# Mutations in a nanobody designed against aspartate 1-decarboxylase

The target was aspartate 1-decarboxylase from Rhodospirillales.

Target sequence: MIMRSVMAVKLHGLCVTRCELLYSGSITLPPPIMESAQLSYGDMVSIYNFNNGARYDTYVIEGSDDKTIGINGPSARLCYKGDRIVVAQYVVTDEKINPRVLFFDDQNREVEFESVF

Starting nanobody, numbered sequentially along the chain: QVQLQESGGGLVAAGGSLRLSCAASGNTDDILMYGWYRQAPGKERELVASIVGGTNTNYADSVKGRFTISRDNAKNTVYLAMASLKPEDTAVYYCAAGVGPPIPGLPLRESDFDYWGQGTQVTVSS

The predicted pose of the binder on its target:
């Protein structure tokens, strides 16, 4: 049995709306986006920044509104408000899985792949 | 700065219900979480209900199934619906609000809340 790290979730093109250096390290995501992605409070995720190429890991905090994408803690040094990011979750499994891939516009609304910038 | 104002307290018979409200004003866009604390005479203040984000709720064992916390962001208001009230629920109830994310898996502490209301009295008669 060979366990492999496999991408289970990809949120493509989220637009950062808030960076808070002195908060506990995390990413704040809107509850509707978490529900569509099947991401849970506290899940580990990887973040890739389109604008500067930064890559780092953190965990998810459930936001209080439908629009805030918050980069909290030391990772705020790796982003600016308005940057576009990928949020990915990897799982370790021996099974073939179909990833859940969601695409977003610059207002953080879910869009079809054909509409991706 | 955020100001919190509780309302809805009062005298109620055992087995009765009350709904507390806490109106938030000021720079409320950054509020991530709310908590309801209570303090009975001679006792330490205790967290009875919290909501982190939009939906992540938690309750003290003594109030589970009887109390429900909810928030209405359009009104910048948090509620505590209290049912099946007991004389042991008699206390001053405080609304608290926090802006920074808590650490998942750890209990919330009073220091996690940045703003506090002045409290509203709930008295449950036997």
């Amino acid at each position: 049995m060979i366990m492999r790290s496999v991408m289970a979730v990809k949120l493509h093109g989220l637009c950062v709306t808030r960076c808070e250096l002195l908060y506990s390290g995390s990413i704040t995501l809107p509850p509707p986006i978490m529900e569509s992605a099947q991401l849970s409070y506290g899940d580990m995720v990887s973040i890739y920044n389109f604008n500067n190429g930064a890559r780092y890991d953190t965990y998810v905090i459930e936001g209080s509104d439908d629009k805030t994408i918050g980069i909290n803690g030391p990772s705020a040094r790796l982003c600016y408000k308005g940057d576009r990011i990928v949020v990915a979750q990897y799982v370790v499994t021996d099974e073939k899985i179909n990833p859940r891939v969601l695409f977003f516009d610059d207002q953080n609304r879910e869009v079809e792949f054909e509409s991706v910038f | 700065q955020v100001q919190l104002q509780e309302s809805g307290g009062g005298l109620v018979a055992a087995g009765g219900s009350l709904r507390l409200s806490c109106a938030a004003s000021g720079n409320t866009d950054d509020i991530l979480m709310y908590g309801w604390y209570r303090q009975a005479p001679g006792k330490e203040r205790e967290l009875v209900a919290s909501i982190v984000g939009g939906t992540n709720t938690n309750y003290a064992d003594s109030v589970k199934g009887r109390f429900t916390i909810s928030r209405d962001n359009a009104k910048n208001t948090v509620y505590l619906a209290m049912a099946s009230l007991k004389p042991e629920d008699t206390a001053v109830y405080y609304c608290a609000a926090g802006v920074g994310p808590p650490i998942p898996g750890l209990p919330l502490r009073e220091s996690d809340f940045d703003y506090w209301g002045q409290g509203t009295q709930v008295t449950v008669s036997s």

All structures and binding effects described here were predicted in silico, and none was measured.

## D30K, T55S and V99R

The D30K, T55S and V99R variant ranked far lower than the starting design, which served as the baseline. It could not be placed reliably on the target. In CDR1, D30 had formed a salt bridge with target R18, so a lysine there may have been repelled. T55 in CDR2 had hydrogen-bonded to target E62, and V99 in CDR3 had only grazed target Y23. The mutations' separate effects were not resolved.

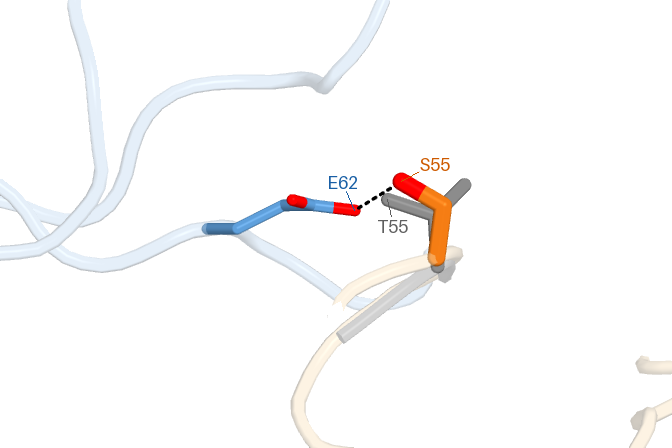
T55S beside target E62, with the old side chain in gray, the new one in orange and target residues in blue. Only one of the repeated predictions is pictured each time, with dashes for its possible hydrogen bonds; the discussion ignores those that don't recur across predictions.

## N56R, G100W and P101V

Together, N56R, G100W and P101V had a strongly negative predicted effect, and the binding mode became uncertain. N56 in CDR2 had rested against target Y41. In CDR3, G100 had lain just within reach of target Y23, while P101 packed against Y23 and I61. Removing both a glycine and a proline may have reshaped that loop.

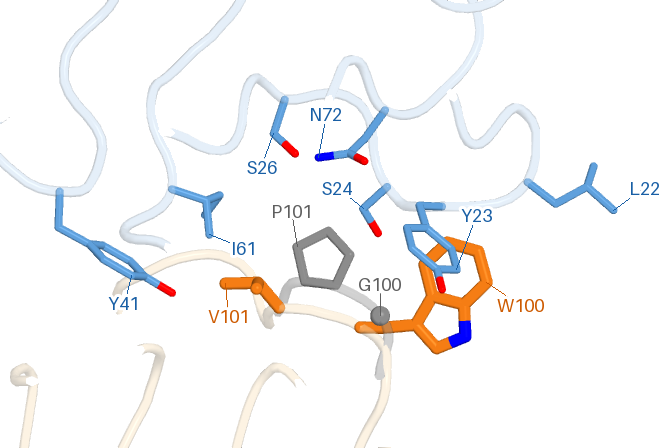
P101V and G100W laid onto the baseline pose, near target Y23, Y41 and I61.

## I103L

I103L in CDR3 underperformed by a wide margin in silico and gave no dependable complex. The isoleucine had made only marginal contact with target S24 and Y59, which did not explain so large a loss. Its β-branching, which leucine lacks, may have helped hold the loop in shape.

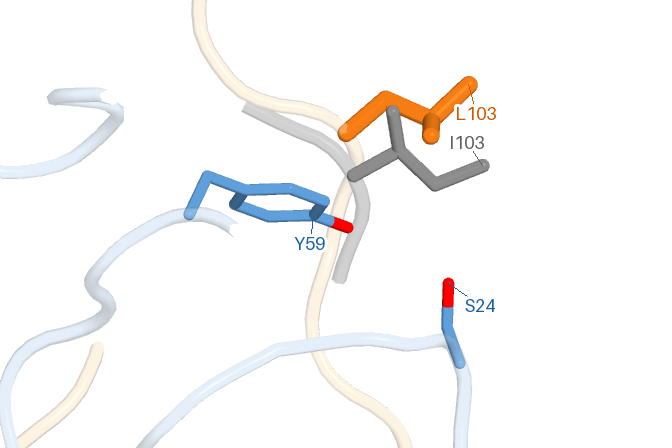
I103L with target S24 and Y59.

## V52F

The V52F variant was predicted to bind much worse than the baseline. V52 in CDR2 had packed against target Y41, but with phenylalanine no convincing arrangement emerged. Although aromatic rings often pair well, this one was plausibly too large for the space next to the tyrosine.

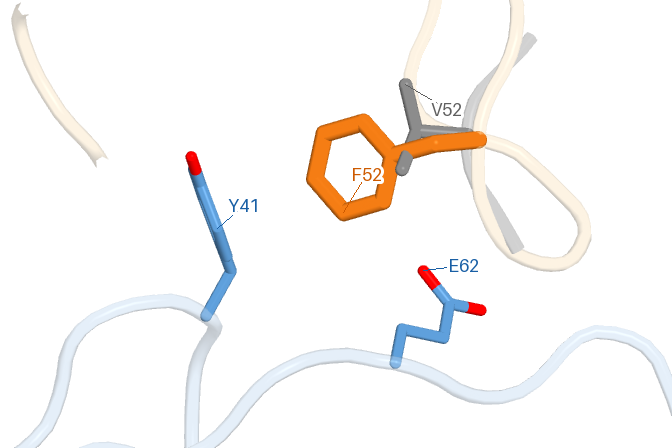
V52F with target Y41 and E62.

## G53V, P101S and I103T

Combining G53V, P101S and I103T left the nanobody far behind in the prediction, with its position unresolved. G53 in CDR2 had skirted target E62, G63 and S64, where a valine might not fit. The two CDR3 mutations introduced hydroxyl groups, one in place of the proline ring that had met the nonpolar surfaces of target Y23 and I61.

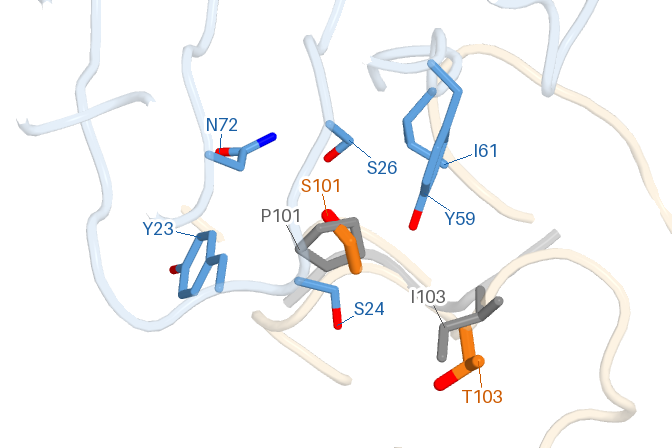
P101S and I103T laid onto the baseline pose, near target Y23, S24, Y59 and I61.

## I31L, V52I and V99I

With I31L, V52I and V99I, the design ranked much lower and lacked a credible pose. All three mutations preserved hydrophobicity, and I31 in CDR1 had bonded to target S64 through its backbone, which leucine could also do. Shape may therefore have mattered, perhaps where V52 met target Y41, though the contacts offered no clear explanation.

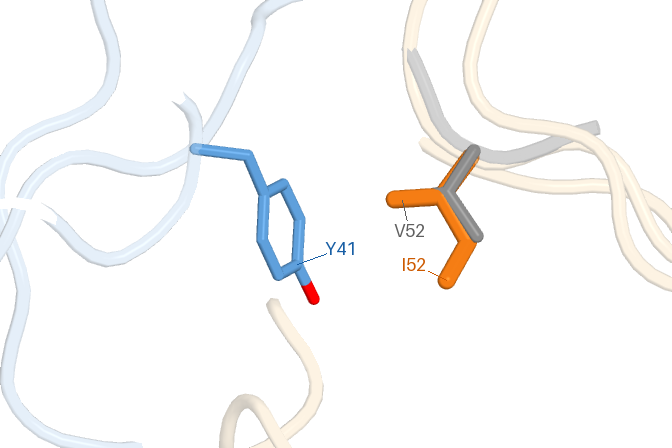
V52I with target Y41.

## L32E, G54Y and P104Q

The predicted effect of L32E, G54Y and P104Q was strongly negative, and no reliable interface was modelled. L32 in CDR1 had packed against target G63, and the backbone of G54 in CDR2 had bonded to target E62 and G63. P104 in CDR3 had covered target Y41, G42, Y59 and I61. Replacing two nonpolar contact residues with charged or polar ones probably contributed.

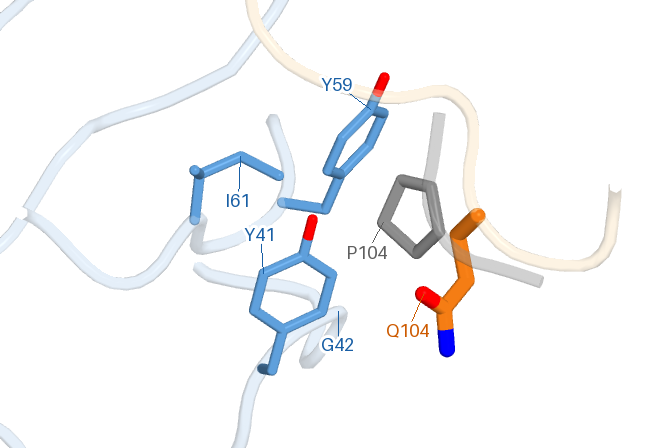
P104Q laid onto the baseline pose, near target Y41, G42, Y59 and I61.

## L32W, G53H and P104W

L32W, G53H and P104W came out far behind in the prediction, again without a settled pose. Each put an aromatic ring where a smaller residue had approached the target: L32 and G53 by target G63, and P104 by Y41 and Y59. Crowding was a reasonable explanation, but could not be assigned to one site.

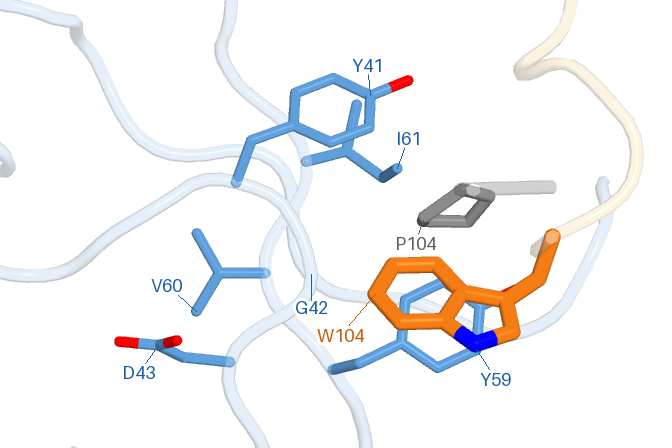
P104W laid onto the baseline pose, near target Y41, G42, Y59 and I61.

## T55G

On its own, T55G underperformed in silico, and the placement of the nanobody became doubtful. T55 had hydrogen-bonded to target E62 through both backbone and side chain. Glycine removed the hydroxyl and added flexibility, either of which could have loosened the hold of CDR2 on this carboxylate.

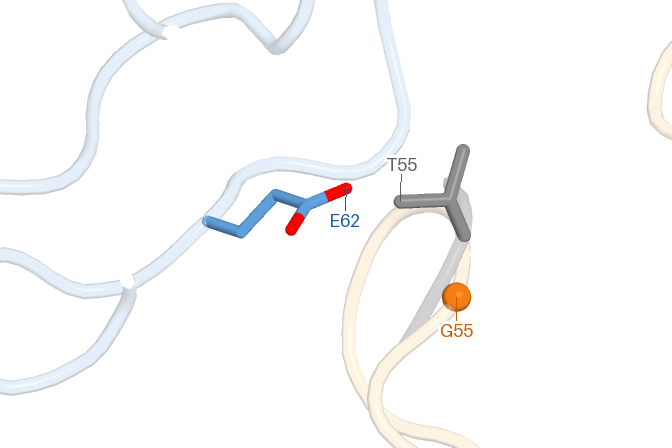
T55G with target E62.

## T55S, N56Q and G100R

The variant carrying T55S, N56Q and G100R ranked far higher and became the baseline. S55 kept the backbone and hydroxyl bonds to target E62. Q56 still lay against target Y41 and, being longer than asparagine, also packed against E62 and hydrogen-bonded to it. R100 made substantial contact with target Y23, which glycine had hardly reached.

The added contacts probably accounted for the gain, although no mutation was tested alone. T55S had also appeared with D30K and V99R, so serine was evidently tolerable here and that earlier loss more likely involved its companions.

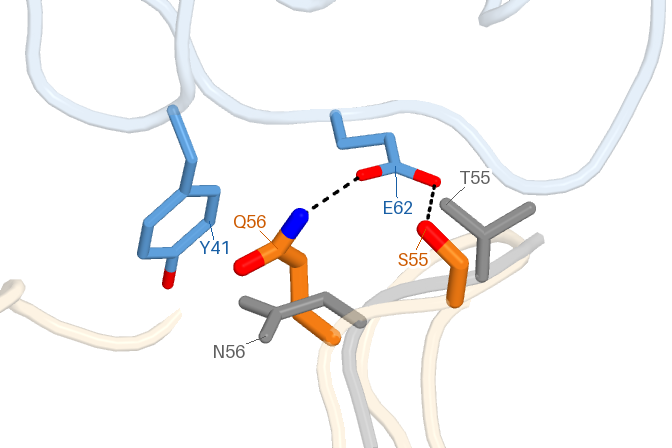
N56Q and T55S with target Y41 and E62.

## D29K, I31Y and I103Q

D29K, I31Y and I103Q were together predicted to bind far worse than the new baseline, and no trustworthy complex resulted. D29 in CDR1 had been only loosely associated with target D65, and offering that acid a lysine did not rescue the variant. Tyrosine added bulk at the residue whose backbone had bonded to target S64, while glutamine replaced the already sensitive I103.

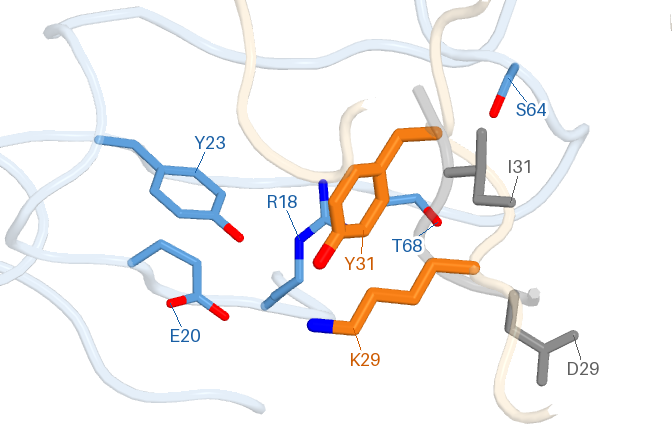
I31Y and D29K laid onto the baseline pose, near target R18, E20, Y23 and S64.

## G54L

G54L outperformed the baseline in silico and was carried forward. The leucine kept the backbone hydrogen bond to target E62 and gave up the one to G63, while its side chain packed against target P31 and S64. Nanobody L32 also gained contact with target I61. The added nonpolar packing apparently outweighed the lost bond. Glycine was thus not essential, although tyrosine at this site had been part of a much lower-ranked combination.

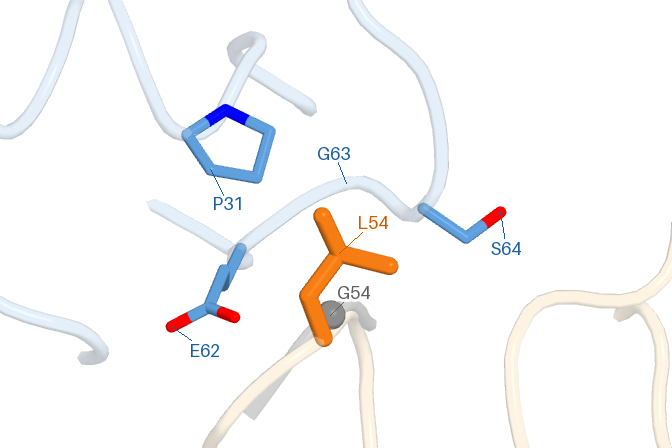
G54L with target P31, E62, G63 and S64.

## P104L

The predicted effect of P104L was negative, and the mutation was not kept. Leucine still contacted target Y41, G42 and Y59, and its backbone formed a new hydrogen bond to Y59. However, both this position and nanobody L32 lost their packing against target I61. The compact proline ring seemed to fit the patch better, and the extra bond did not compensate.

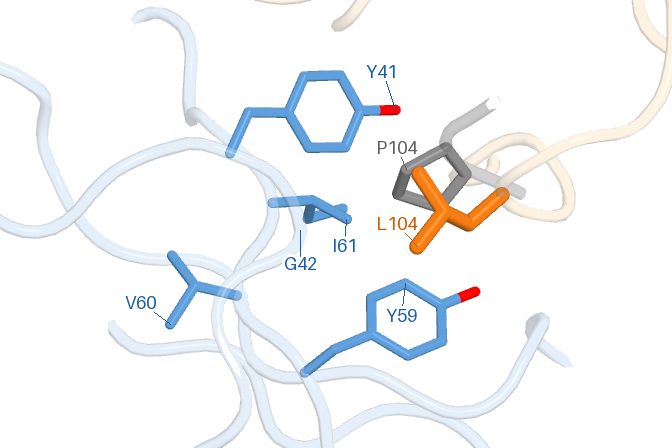
P104L with target Y41, G42, Y59, V60 and I61.

## L54N, S55T and Q56N

L54N, S55T and Q56N came out well behind in the prediction, a large loss. N54 stayed against target S64 but lost the P31 contact and the backbone bond to E62. T55 bonded to E62 just as serine had. N56 retained target Y41 and bonded to E62 through its backbone, without the packing and side-chain bond that glutamine had supplied there. These changes pointed to positions 54 and 56 as the likelier causes.

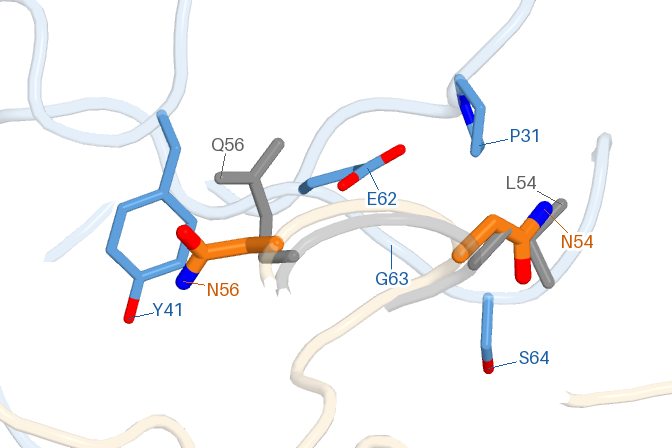
L54N and Q56N with target P31, Y41, E62, G63 and S64.

## I31M, Q56K and R100Q

Introducing I31M, Q56K and R100Q ranked the design far lower and left its orientation uncertain. The variant replaced the glutamine that had engaged target Y41 and E62, the arginine that had lain against Y23, and the isoleucine beside S64. Lysine could in principle pair with E62, but any such benefit was insufficient in this combination.

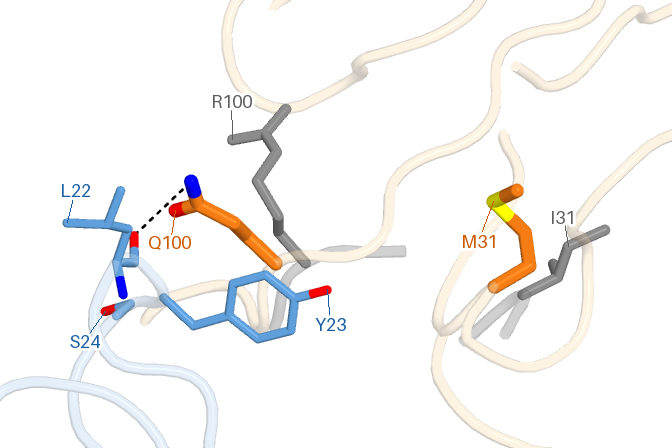
R100Q and I31M with target L22, Y23 and S24.

## P101I, P102I and I103V

The CDR3 mutations P101I, P102I and I103V underperformed severely in silico, with no well-defined pose. In the baseline, P101 packed against target Y23, I61 and N72, whereas P102 only brushed Y41, Y59 and I61. The replacements were all hydrophobic, which suggested that the loss came from altered shape or from removing the backbone restraint of two consecutive prolines.

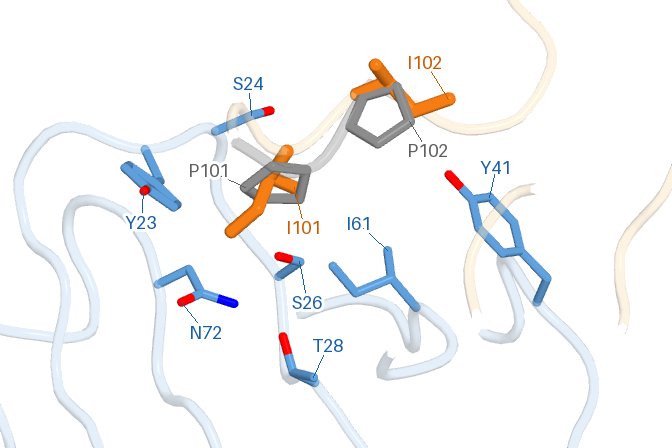
P101I and P102I with target Y23, Y41, I61 and N72.

## D29N, I31L and I103S

The D29N, I31L and I103S variant was predicted to bind much worse and could not be positioned with confidence. D29 and I103 had been peripheral to the interface, and I31 had reached target S64 through its backbone, so the contacts explained little. Given the result for I103L alone, disruption of CDR3 was one plausible cause.

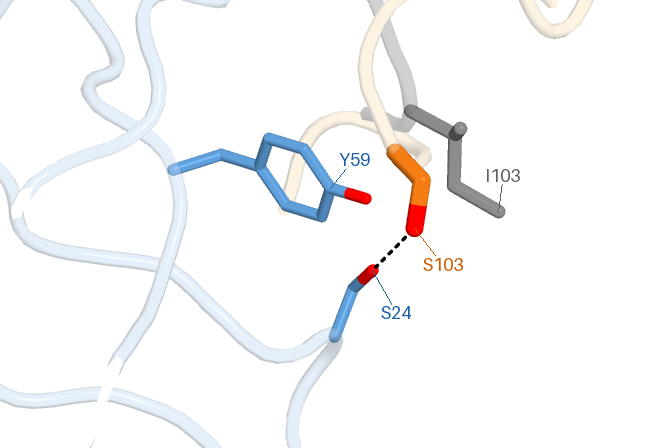
I103S with target S24 and Y59.

## V52I, Q56N and I103P

V52I, Q56N and I103P had a large negative predicted effect and yielded no reliable structure of the complex. The variant enlarged the residue next to target Y41, shortened the side chain that had reached E62, and constrained the CDR3 backbone near S24 and Y59. Each position had been altered in other lower-ranked variants, so no single cause could be identified.

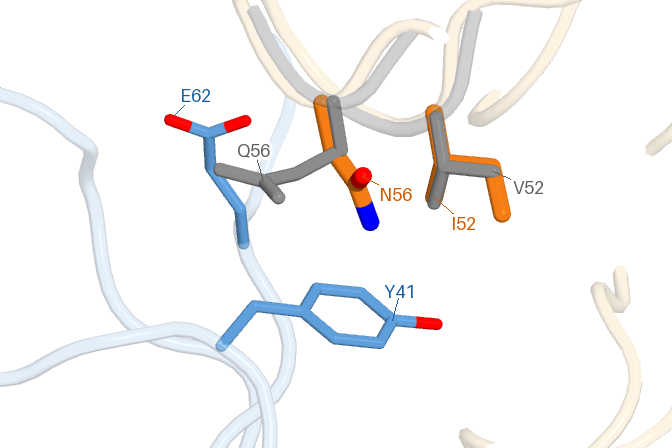
Q56N and V52I with target Y41 and E62.

## The resulting design and the target's preferences

The best design carried G54L, T55S, N56Q and G100R. It ranked far higher than the starting nanobody, and its interface was predicted with confidence.

Final sequence: QVQLQESGGGLVAAGGSLRLSCAASGNTDDILMYGWYRQAPGKERELVASIVGLSQTNYADSVKGRFTISRDNAKNTVYLAMASLKPEDTAVYYCAAGVRPPIPGLPLRESDFDYWGQGTQVTVSS

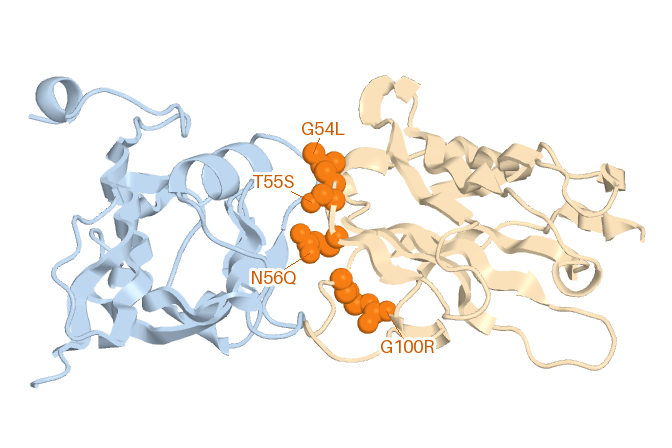
The final complex, with the target in pale blue, the nanobody in pale orange and the side chains that differ from the start as orange spheres.

The predictions favored a CDR2 that gathered hydrogen bonds around target E62, using the backbone at positions 54 and 55, a small hydroxyl side chain at 55 and glutamine at 56. Leucine at 54 added packing against target P31 and S64, and compact valine at 52 suited Y41. Nanobody I31 and framework N73 hydrogen-bonded to target S64, while L32 covered I61 and G63. The starting salt bridge between nanobody D30 and target R18 was not among the final contacts.

In CDR3, the predictions favored prolines at 101 and 104 against the largely nonpolar surface of target Y23, Y41, Y59 and I61, with arginine at 100 lying on Y23. I103 was best left alone despite its slight contact, since every variant that changed it ranked far lower.

The clearest changes to avoid, each tested singly, were phenylalanine at 52, glycine at 55 and leucine at 103 or 104. Mutations at positions 29 to 32 and removal of P101 were also disfavored, although that evidence came only from combinations.